# Side-chain changes in a minibinder against SarZ

The target was SarZ, a helix-turn-helix transcriptional regulator. Its site was mostly helical, with hydrophobic faces on the N-terminal and C-terminal helices and a short loop offering hydrogen bonds.

Target sequence: MNEDFKQVNDQLVRVFNDILTIEETELKKSEFKDLSIKEMHTIEAIGLHDTKTTSEVAKNLSITVGTLTVAINNLVKKNYVERVRSKEDRRVVMLKLTNRGRLCYRVHQNFHKKMVEAALTDMGDEEKQALIKGLGSLHEFLKEFY

Starting binder, 88 residues: SSISAKAAIIALILYAAAPILEMSDNPEFRLKLGAFVLDFIAKISGEEDLDDEDLLEILRNLFGRRGFFSDDEIREIVRIYRERRRRQ

All structures were computer models, and effects on binding were predicted from them rather than measured. Each mutant was made from, and compared with, the best design so far, called the reference.

## A7I, F36M and L62N

Binder Ala7 lay against target Gln11 and Leu12, Phe36 against target Ser137, Leu138 and Phe141, and Leu62 against target Leu12, Val13 and Phe16. Changing all three was predicted to be severely damaging. Ile7 added target Val8 and Val15, but Met36 lost Ser137 and Asn62 kept only Leu12. A polar group in that hydrophobic patch may have been costly, though no change was isolated.

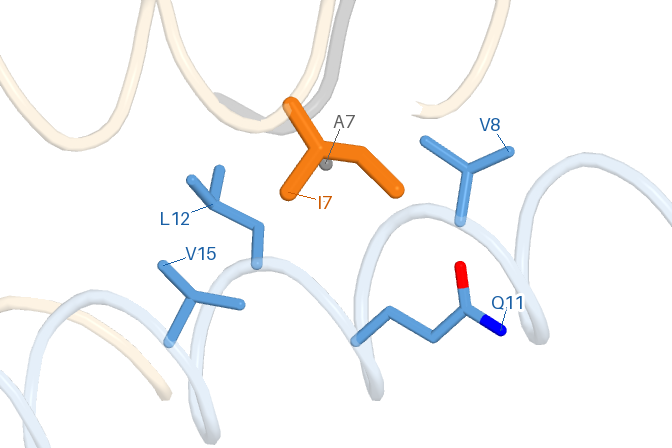
A7I beside target Val8, Gln11, Leu12 and Val15, with the old side chain gray, the new one orange and target residues blue. The close-ups each come from a single predicted structure, whose polar contacts are dashed; the description keeps to bonds found in a majority of the models.

## A17T, D25E and D54S

Binder Ala17 touched target Leu138, Asp25 hydrogen-bonded to target Thr64 and Thr67, and Asp54 met target Met1. Computed binding went down. Thr17 kept its contact, while Glu25 lost the bond to the Thr64 side chain and Ser54 scarcely reached Met1. Either loss could have contributed.

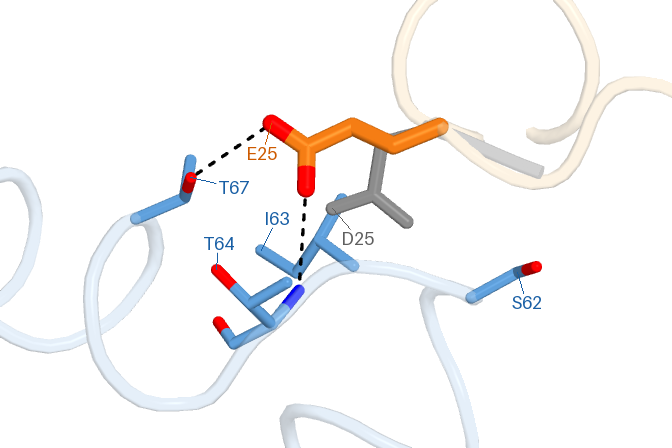
D25E with target Ser62, Ile63, Thr64 and Thr67.

## A8K and F68W

In the binder's first helix, Ala8 only grazed target Met123, while loop residue Phe68 rested on target Phe16 and Leu20. The predicted effect was positive, and this mutant became the reference. Lys8 reached target Ala119 and Met123, Trp68 kept the same partners, and binder Tyr15 gained a hydrogen bond to target Glu23. Either larger side chain may have buried more surface.

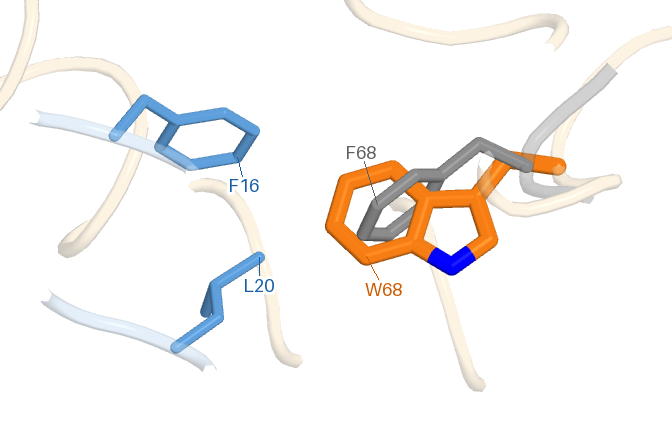
F68W with target Phe16 and Leu20.

## I58F

Ile58, in the binder's third helix, leaned on target Phe5. With phenylalanine there, computed binding fell sharply. The ring also reached target Asn9 and Leu12, but binder Asn61 lost target Val13, suggesting that the bulk disturbed neighboring packing.

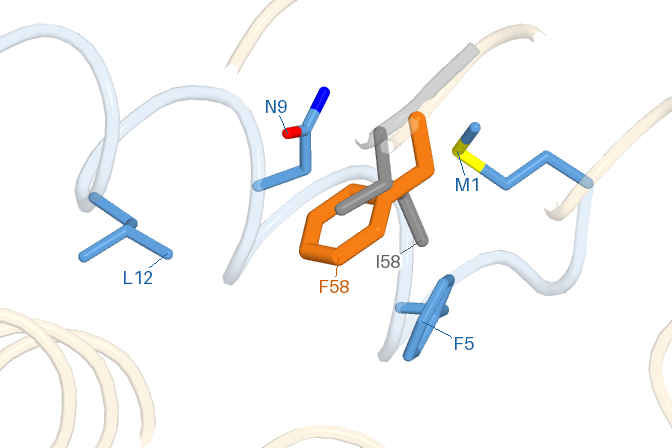
I58F with target Met1, Phe5, Asn9 and Leu12.

## L62K

Binder Leu62 sat against target Leu12 and Val13. The predicted effect of lysine was strongly negative. It hydrogen-bonded to target Asn9 but gave up Val13, and that bond probably could not repay placing a charge among hydrophobic residues.

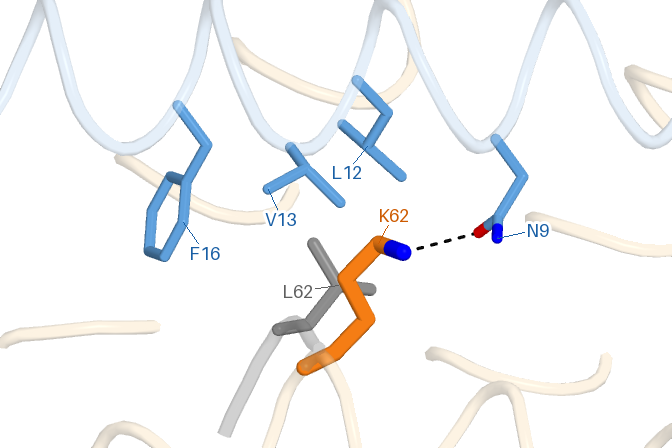
L62K with target Asn9, Leu12, Val13 and Phe16.

## F40W

Phe40, in the binder's second helix, covered target Gly134. Tryptophan was predicted to be tolerated, and the reference stayed. The larger ring spread to target Lys133 and Ser137, while binder Ile13 lost target Leu131 and Leu135, perhaps an even trade.

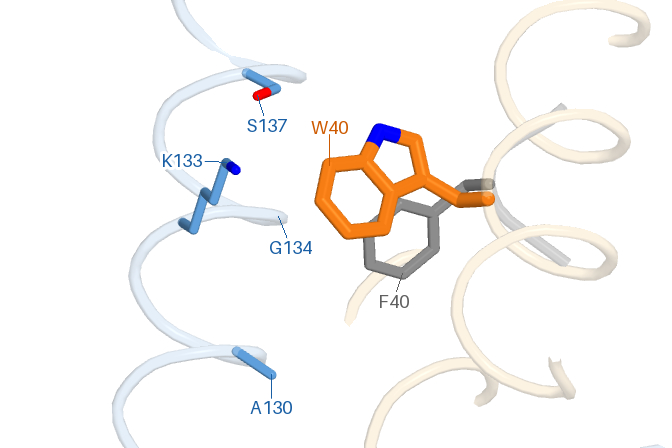
F40W with target Ala130, Lys133, Gly134 and Ser137.

## I13V

Binder Ile13 faced target Leu131, Gly134 and Leu135. Trimming it was predicted to be advantageous, and the change was carried forward. Valine exchanged Leu131 for target Leu138, and binder Ile9 gained target Ala130. The smaller side chain may have let the helices settle together better.

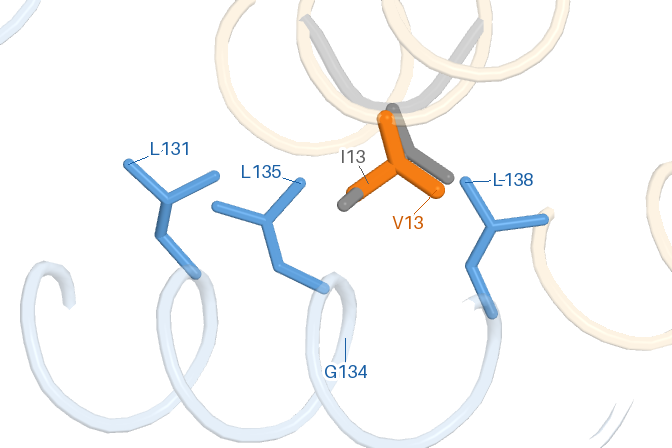
I13V with target Leu131, Gly134, Leu135 and Leu138.

## A17V and L62K

Binder Ala17 contacted target Leu138, and Leu62 target Leu12 and Val13. Computed binding dropped steeply. Val17 retained its partner, while Lys62 again traded Val13 for a bond to target Asn9. Given its effect alone, lysine was the likelier cause.

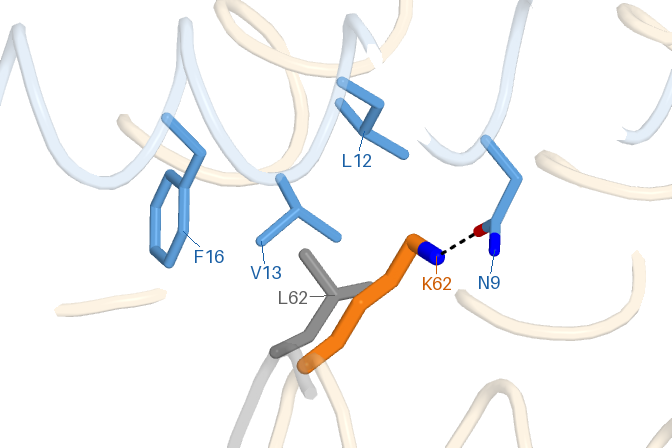
L62K among target Asn9, Leu12, Val13 and Phe16.

## I3N, F29L and N61R

Binder Ile3 touched target Gln7 and Val8, Phe29 lay among target Ser62, Phe141, Leu142 and Phe145, and Asn61 met target Val13. Computed binding went up, making this the reference. Asn3 hydrogen-bonded to Gln7, Arg61 formed a salt bridge with target Asp10, and Leu29 kept only the phenylalanines. The new polar pairings plausibly helped, but the credit could not be divided.

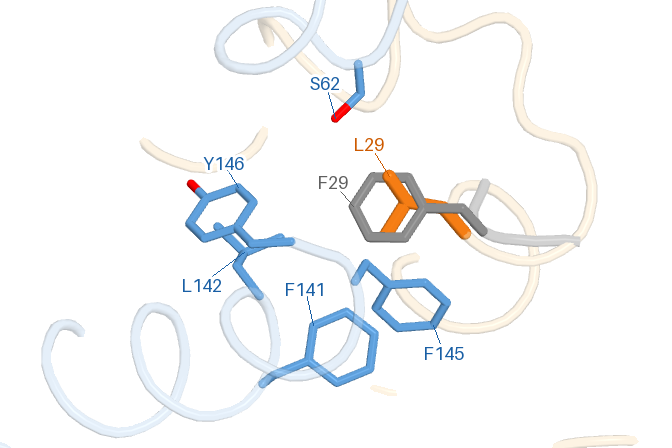
F29L with target Ser62, Phe141, Leu142, Phe145 and Tyr146.

## A5V and L29M

Binder Ala5 adjoined target Glu127, and Leu29 target Phe141 and Phe145. The predicted effect was neutral, so neither change was kept. Val5 added target Met123, Met29 swapped Phe141 for target Ser62, and binder Lys8 lost target Ala119. Gains and losses may have cancelled.

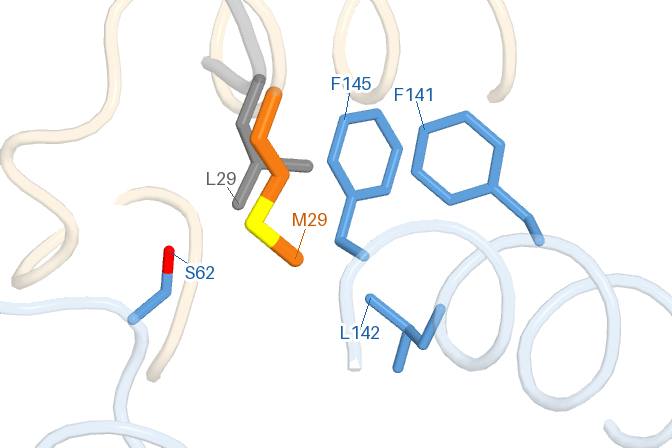
L29M with target Ser62, Phe141, Leu142 and Phe145.

## L29M

Binder Leu29, against target Phe141 and Phe145, was next changed alone. Computed binding held about level, and leucine stayed. Methionine touched target Ser62, Leu142 and Phe145, suggesting that this patch accepted different hydrophobic shapes.

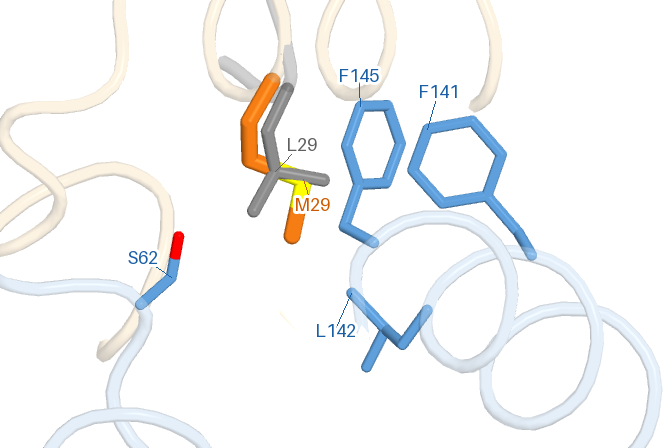
L29M near target Ser62, Phe141, Leu142 and Phe145.

## A11F

Binder Ala11 nestled against target Val15 and Phe16. Phenylalanine was predicted to be damaging. It extended to target Ile19 and Met115, but binder Ala7 lost target Gln11 and Leu12, and binder Val13 lost target Leu138. The ring probably shifted the binder's first helix.

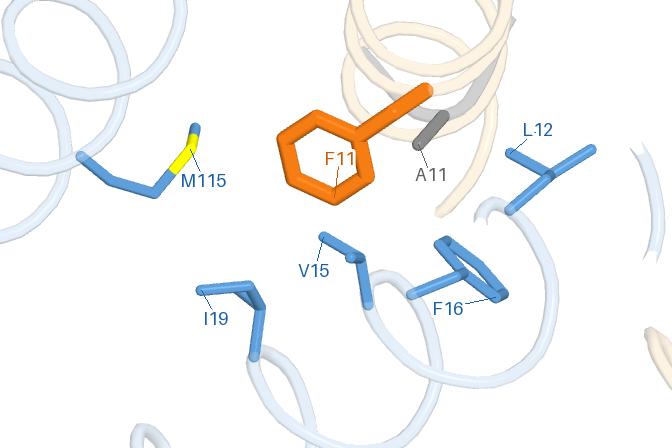
A11F with target Leu12, Val15, Phe16, Ile19 and Met115.

## N3I, D25G and D54S

Binder Asn3 hydrogen-bonded to target Gln7, as did Asp25 to target Thr64 and Thr67, while Asp54 touched target Met1. Together the changes had a negative predicted effect. Ile3 lost the hydrogen bond, Gly25 kept only a backbone bond to target Ser62, and Ser54 just brushed Met1. The lost polar contacts were a plausible cause, though untested separately.

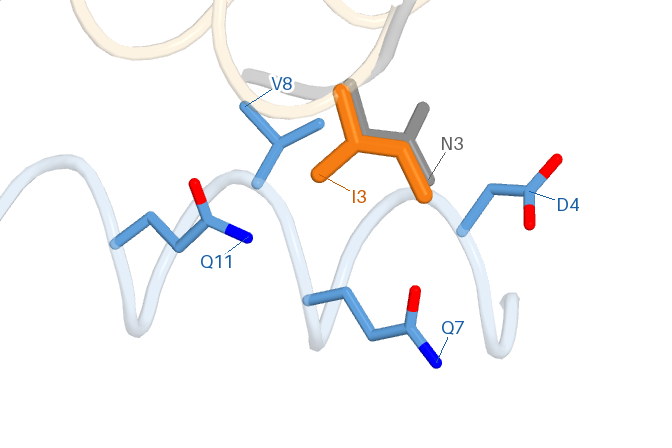
N3I with target Asp4, Gln7, Val8 and Gln11.

## E22D

Binder Glu22 lay beside target Lys38. Shortening it left computed binding essentially unchanged, and the reference stood. Aspartate kept both the contact and the charge, which probably explained the tolerance.

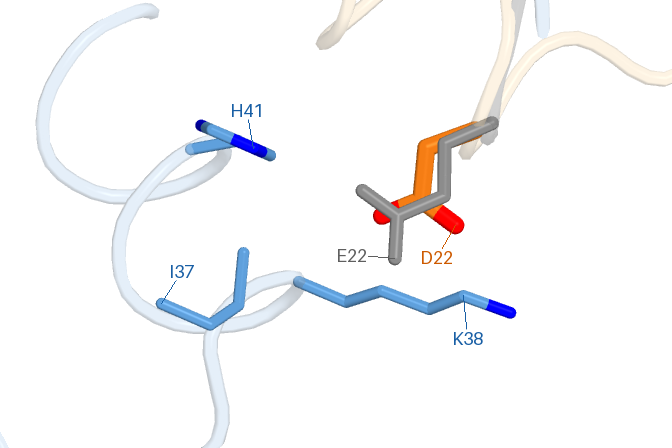
E22D with target Ile37, Lys38 and His41.

## A7I and R66V

Binder Ala7 met target Gln11 and Leu12, and Arg66 lay along target Leu20. This pair lowered computed binding. Ile7 gained target Val8 and Val15 but lost Leu12, Val66 hardly reached the target, and binder Asn3 lost its bond to target Gln7. Crowding at position 7 or lost reach at 66 could have been responsible.

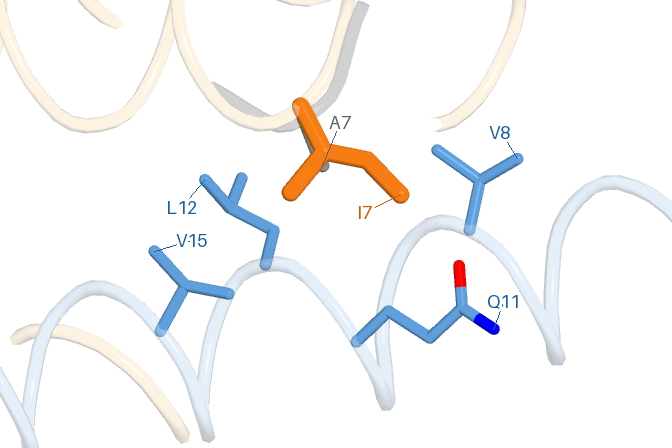
A7I with target Val8, Gln11, Leu12 and Val15.

## K32H

Binder Lys32 rested across target Phe141 and Phe145. Histidine was predicted to be tolerated, without a gain, and was not adopted. It touched the same rings, so contact there may have mattered more than charge.

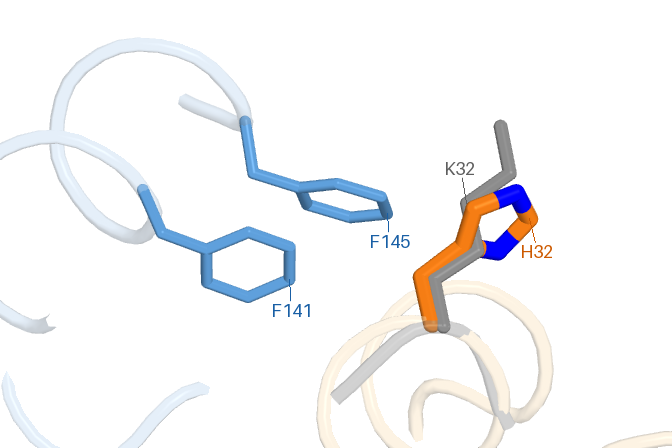
K32H with target Phe141 and Phe145.

## The resulting design and what the predictions favor

The best design carried I3N, A8K, I13V, F29L, N61R and F68W. Its predicted binding was far better than the starting binder's, and its interface was modelled with confidence.

Final sequence: SSNSAKAKIIALVLYAAAPILEMSDNPELRLKLGAFVLDFIAKISGEEDLDDEDLLEILRRLFGRRGWFSDDEIREIVRIYRERRRRQ

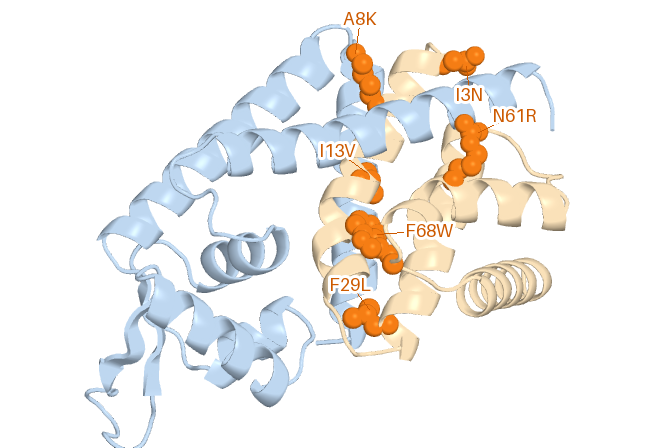
The final complex, with the target pale blue, the binder pale orange and side chains that differ from the start as orange spheres.

The predictions favor a closely fitted hydrophobic core. On the binder's first helix, that means alanine at 11 and valine at 13, and possibly alanine at 7. Against the target's N-terminal helix, they favor aliphatic Ile58 and Leu62, with an aromatic residue at 68. Binder position 29 accepts leucine or methionine, and 22, 32 and 40 also allow some variation.

Around that core, the favored design has Asp25 bonded to target Thr64 and Thr67, and Tyr15, never varied, bonded to target Glu23 and His112. Binder Asn3, Lys8, Arg61 and Trp68 are supported only as parts of combined changes.

The predictions argue against lysine, and probably other polar residues, at binder position 62, and against phenylalanine at 11 or 58, where touching more of the target came with weaker computed binding.